Client: My target is an Activator of Hsp90 ATPase homologue 1/2-like C-terminal domain-containing protein from Micrococcales.

Target sequence: MTMDGTSTNDPATRGIAPDGRTAGTVLGALRLDGSASVTFRRGYPTDPADLWDAVTKPGRLARWLGPVYGDLVPGGRFELRMGADDSASDQNATGVVQSCDPPRSFAVEWCFPGERPSEVEVRVEPAPASDVGERAVLVLVHTRLETAQAVGYGAGWHTSLDQLADHLAGIAIRDWDARFTELIPAYRAAAAPD

Starting nanobody: EVQLVESGGGLVQPGGSLRLSCVGSGRDVGKYSMGWYRQAPGQEPEFLARISPSGSTSYADSVKGRFTISRDLAKSTVYLQMDYLKPEDTAVYYCNARRPFSADAAWGQGTQVTVSS

How does the nanobody sit?

Consultant: These structures and binding effects all come from computation rather than measurement. Numbering runs sequentially along each chain, not by an antibody scheme.

In CDR3, Pro100 and Phe101 rest against a largely hydrophobic target patch including Met82, Phe112, Tyr153 and Trp157. Binder Arg99 and Asp104 form salt bridges with target Asp90 and Arg188, respectively. From CDR1 and CDR2, Ser33, Arg50 and Ser58 engage the target's acidic pair, Asp175 and Asp177.

Client: Would you expect Ser54→Asp with Ser102→Arg to help it engage the target?

Consultant: No, predicted engagement seems unaffected. The pose shifts, and CDR2 position 54, previously free, meets target Ala84. In CDR3, Arg102 only brushes target Phe180, as serine did, along with Glu115. Neither new charge finds a salt bridge.

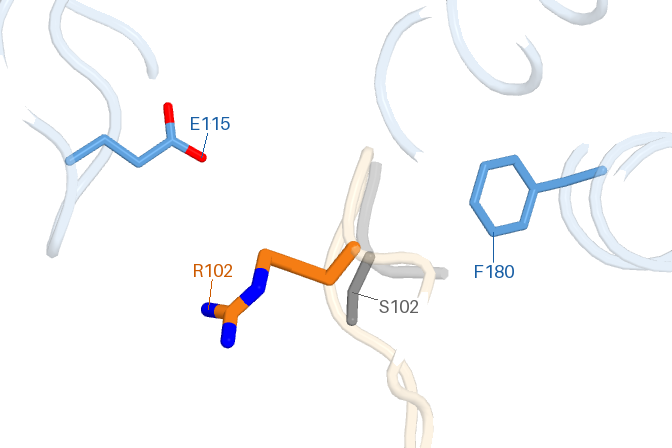
Ser102→Arg near target Glu115 and Phe180, with the old side chain gray, the new one orange and target residues blue. Only one of the repeated predictions is pictured each time, with dashes for its possible hydrogen bonds; only those that persist from model to model count as bonds in the text.

Client: Does Phe101→Thr with Ser102→Tyr give the target a stronger partner than the running best?

Consultant: No, a weaker one is predicted, with no reliable pose. Threonine probably cannot replace the ring's packing against target Met82, Tyr153, Gly156 and Trp157, though Tyr102 could also contribute.

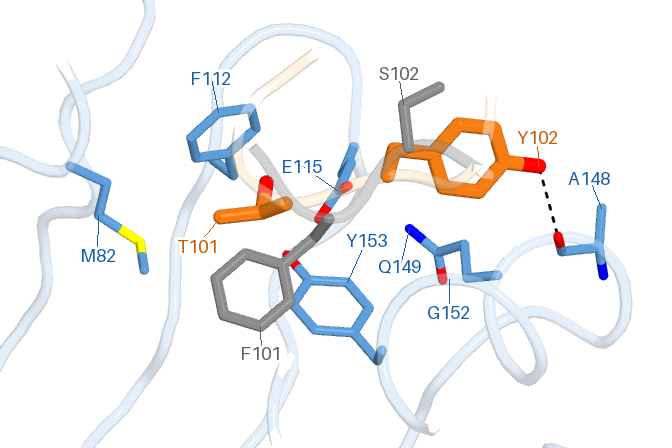
Phe101→Thr and Ser102→Tyr near target Met82, Phe112 and Tyr153.

Client: Is binding preserved, improved or reduced following Arg98→Ala?

Consultant: Preserved, in the prediction. This CDR3 arginine lies against target Phe180, whereas alanine just grazes Asp177. The binder shifts, bringing its Tyr37 onto target Thr181 and its Phe101 onto Trp110, which may compensate.

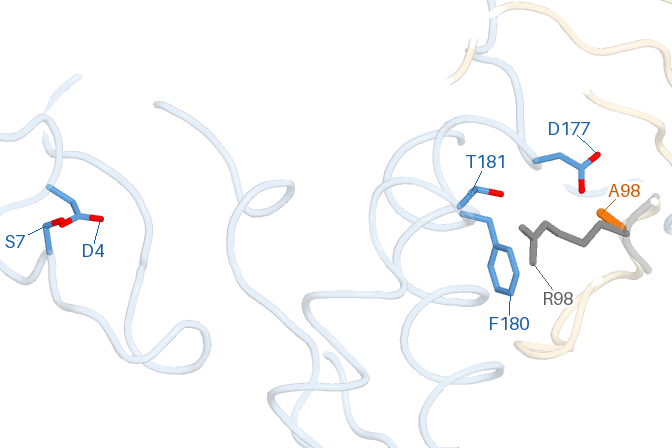
Arg98→Ala near target Asp177, Phe180 and Thr181.

Client: Is the variant with Ser54→Thr and Arg98→Asn going to bind worse?

Consultant: No, about equally, as modelled. Thr54 skims the target loop around Ala84, and Asn98 trades packing on target Phe180 for a hydrogen bond to Thr181. The shifted binder again gains the Tyr37 and Phe101 packing, but its Arg99 loses the salt bridge.

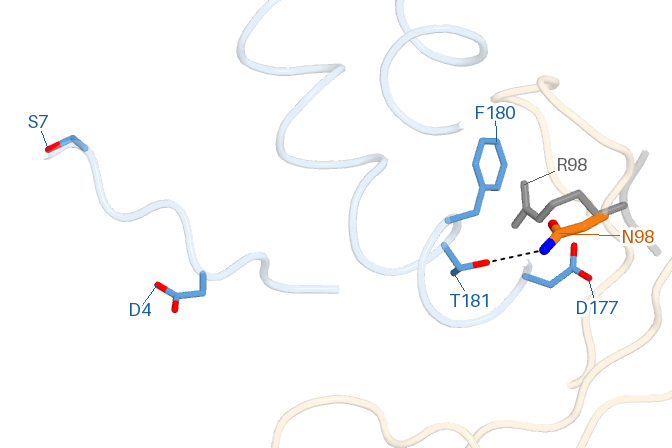
Arg98→Asn beside target Phe180 and Thr181.

Client: Would you expect Phe101→Ser to help?

Consultant: No, it should hinder engagement, according to the prediction, and the binder's placement becomes uncertain. This single substitution suggests that the patch around target Met82 and Tyr153 needs a large nonpolar side chain.

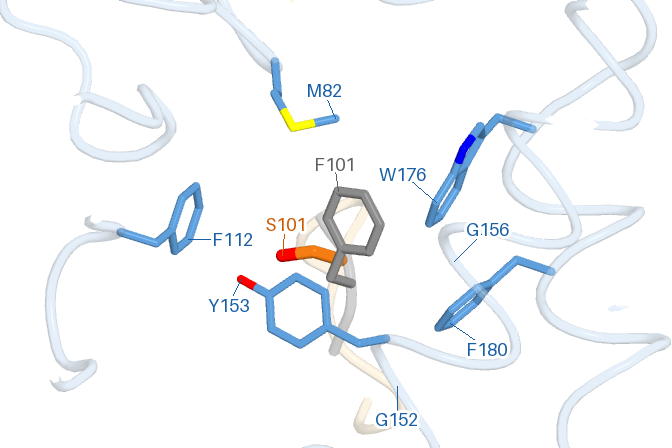
Phe101→Ser laid onto the running best's pose, near target Met82, Tyr153 and Gly156.

Client: Could you check whether Lys31→Arg makes a stronger partner?

Consultant: The prediction is an equivalent one. The pose moves, but this CDR1 position keeps its backbone hydrogen bond to target Gln91, which needs no particular side chain.

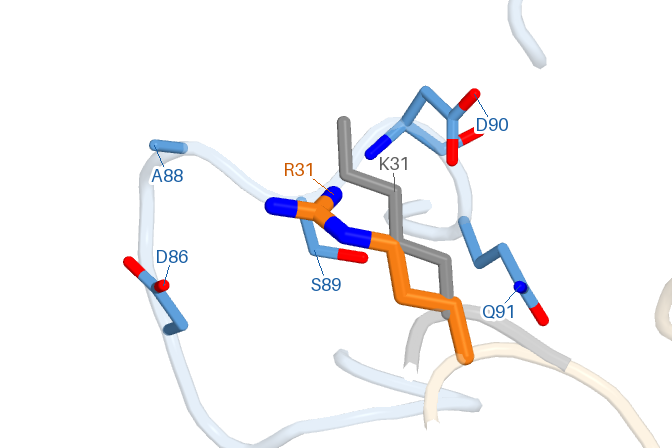
Lys31→Arg beside target Asp90 and Gln91.

Client: Is binding preserved, improved or reduced following Arg99→Glu with Ala105→Pro?

Consultant: Predicted binding is preserved, in a shifted pose. Arg99's salt bridge and hydrogen bond to target Asp90 give way to glutamate's faint contact with Gln91 and Phe112. CDR3 position 105 has no lasting target contact either way. The contacts don't explain why the loss is tolerated.

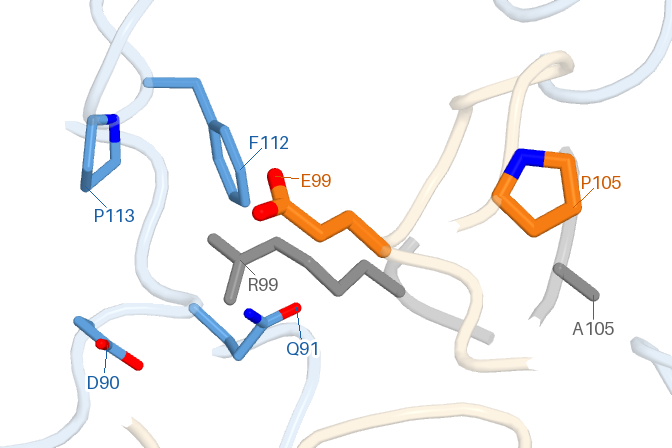
Arg99→Glu and Ala105→Pro, with target Asp90, Gln91 and Phe112.

Client: Is the variant with Asn96→Arg and Pro100→Asp going to bind worse?

Consultant: Yes, worse in the prediction, which settles on no clear pose. Pro100 packs against target Met82, Gln91 and Phe112, where a carboxylate may be costly to bury. Asn96, at the base of CDR3, has no steady target contact, but arginine there might disturb the loop.

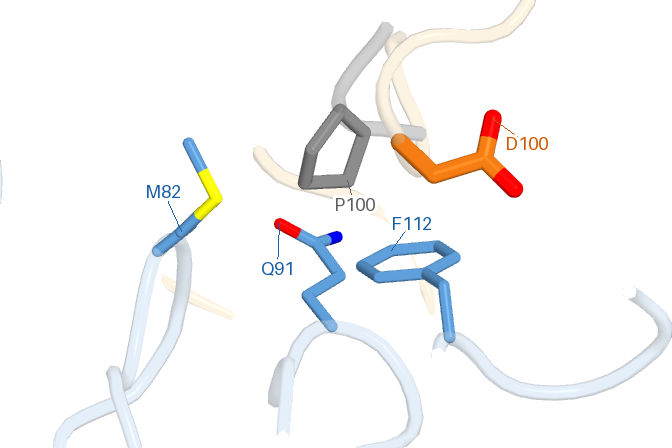
Pro100→Asp near target Met82, Gln91 and Phe112.

Client: Would you expect Arg99→Asp with Ala105→Pro to help?

Consultant: No, modelled engagement is much the same. Asp99 leaves target Asp90 and hydrogen-bonds to Gln91, while Pro105 stays clear. As the pose shifts, binder Arg27 takes over the salt bridge to Asp90, perhaps offsetting the loss.

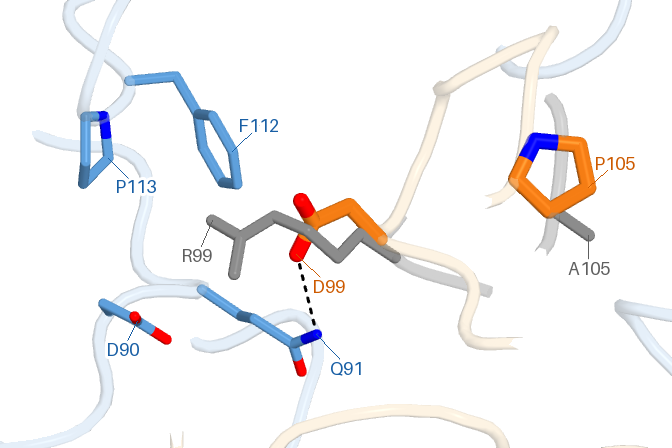
Arg99→Asp and Ala105→Pro, with target Asp90 and Gln91.

Client: Does Lys31→Arg with Phe101→Asp give a stronger partner?

Consultant: No, a far weaker one is predicted, without a dependable pose. Arg31 alone makes little difference, so the likely cause is Asp101, which replaces a ring suited to the hydrophobic patch with a charge.

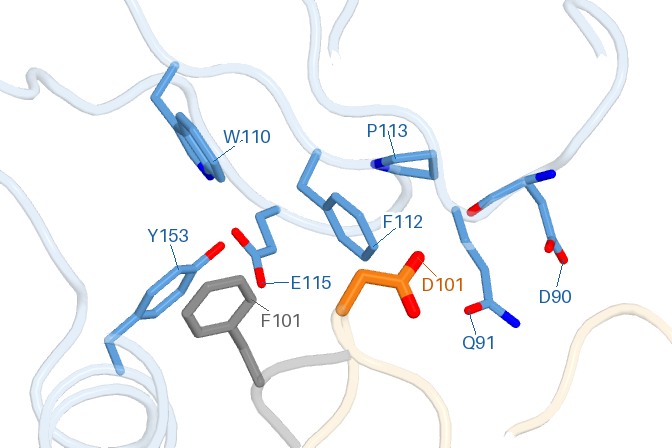
Phe101→Asp laid onto the running best's pose, near target Trp110, Phe112 and Tyr153.

Client: Is binding preserved, improved or reduced following Lys31→Tyr with Asn96→Gln?

Consultant: Improved, by prediction, so this becomes the running best. Tyr31 keeps the backbone bond to target Gln91 and adds packing on Ser89, while Gln96 makes no steady contact. In the shifted pose, binder Arg27 replaces Arg99 in the salt bridge to target Asp90, Arg99 leans on Gln91, and Pro100 leaves target Phe112. This variant alone cannot divide the credit.

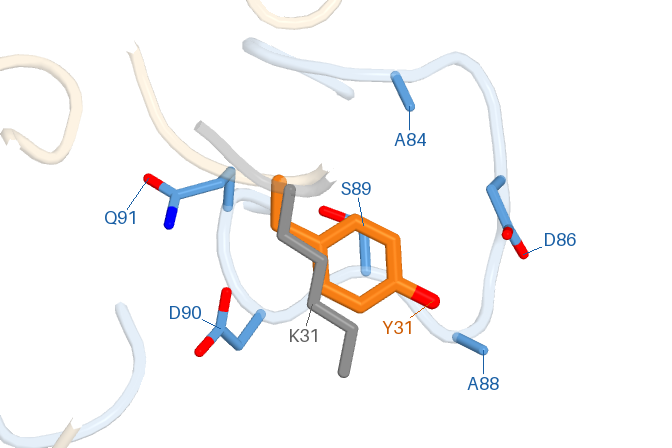
Lys31→Tyr along the target loop containing Ser89, Asp90 and Gln91.

Client: Is the variant with Ser52→Asp and Ser102→Gly going to bind worse?

Consultant: Yes, far worse, as computed, and no trustworthy pose emerges. Ser52 in CDR2 has no stable contact, and Ser102 only grazes target Gly152 and Phe180, so lost contacts explain little. Aspartate might repel the target's acidic pair, or glycine might loosen CDR3.

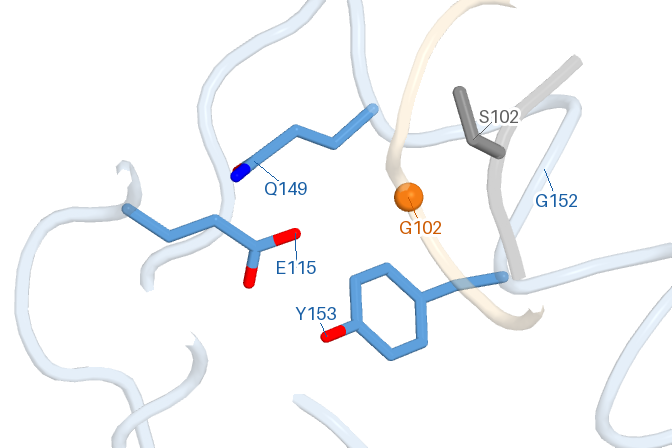
Ser102→Gly near target Gly152 and Tyr153.

Client: Would you expect Pro100→Arg to help?

Consultant: Yes, it is predicted to help, and it joins the running best. Proline packs on target Met82 and Gln91. Arginine keeps the Met82 packing, reaches Trp176, and hydrogen-bonds to Met82's backbone, while its own backbone bonds to Gln91. A long chain with a polar tip seems to suit this spot.

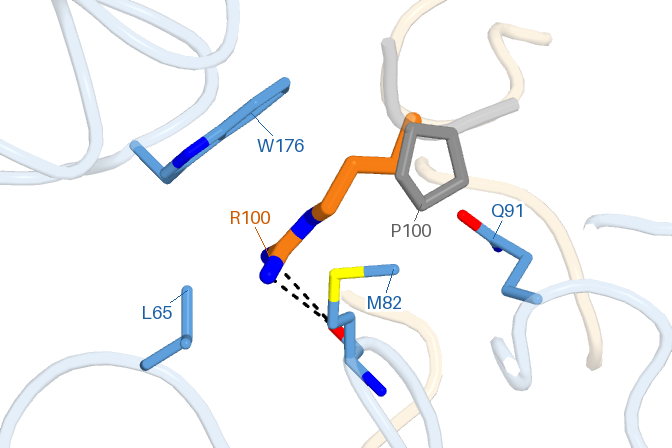
Pro100→Arg among target Met82, Gln91 and Trp176.

Client: Does Tyr31→Lys give a stronger partner than the running best?

Consultant: No, the reversion is predicted to be weaker. Lysine keeps the backbone bond and rests on target Asp90, but loses tyrosine's packing on Ala88 and Ser89. Binder Pro53 and Arg99 also lose packing on target Gly83 and Phe112, respectively. This supports a contribution from the ring itself.

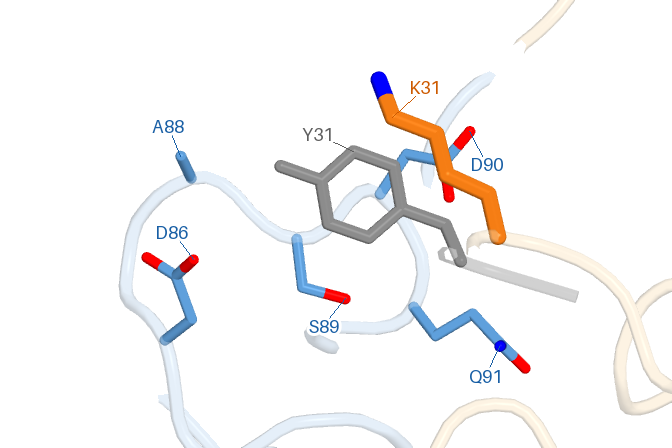
Tyr31→Lys beside target Ala88, Ser89 and Asp90.

Client: Is binding preserved, improved or reduced following Ser33→Thr with Ser52→Arg?

Consultant: Greatly improved in the prediction, and both enter the running best. Thr33 keeps serine's hydrogen bond to target Asp177 and adds packing there. Position 52, previously unengaged, now forms salt bridges with target Asp175 and Asp177, and binder Ser58 regains its bond to Asp175. Binder Tyr31 loses its Ala88 and Ser89 contacts, and Pro53 leaves target Gly83. Charge pairing is a plausible reason for the gain, though neither substitution is isolated.

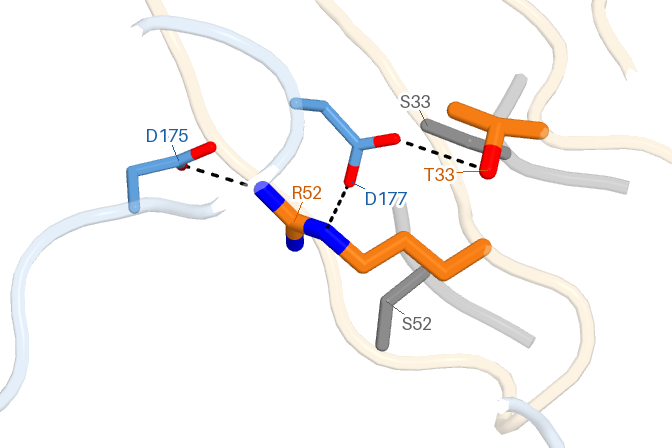
Ser33→Thr and Ser52→Arg facing target Asp175 and Asp177.

Client: Is the Thr33→Met variant going to bind worse?

Consultant: Yes, the prediction is far worse. Methionine still packs on target Asp177 but lacks the hydrogen-bonding hydroxyl shared by serine and threonine. Its bulk may also crowd the site.

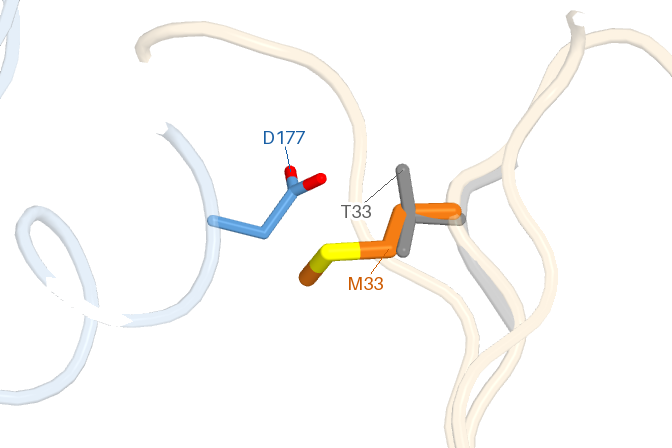
Thr33→Met beside target Asp177.

Client: Which design is best overall?

Consultant: The one carrying Lys31→Tyr, Ser33→Thr, Ser52→Arg, Asn96→Gln and Pro100→Arg. It is predicted to bind far better than the starting design, with a confidently modelled interface.

Final sequence: EVQLVESGGGLVQPGGSLRLSCVGSGRDVGYYTMGWYRQAPGQEPEFLARIRPSGSTSYADSVKGRFTISRDLAKSTVYLQMDYLKPEDTAVYYCQARRRFSADAAWGQGTQVTVSS

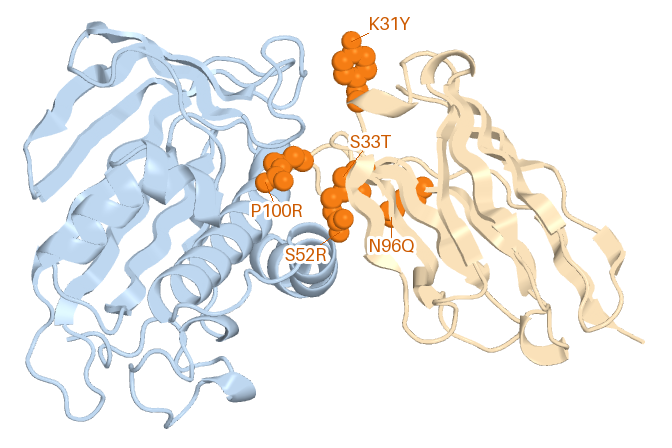
The final complex, with the target pale blue, the binder pale orange and side chains differing from the start as orange spheres.

Client: What does this target want from a binder?

Consultant: The predictions favor Phe101 against the hydrophobic patch, with Arg100 reaching target Met82 and Trp176. At target Asp175 and Asp177, they favor binder Arg50 and Arg52, plus small hydroxyl side chains at 33 and 58. Tyrosine is preferred to lysine at 31, beside target Asp90. Binder Asp104 pairs with target Arg188, though it is never varied, nor are 50 and 58. Positions 54, 98, 99 and 105 appear tolerant in the starting design.

The predictions argue against small polar or acidic residues at 101 and methionine at 33. Aspartate at 52 or 100 is also suspect, though each appears only alongside another substitution.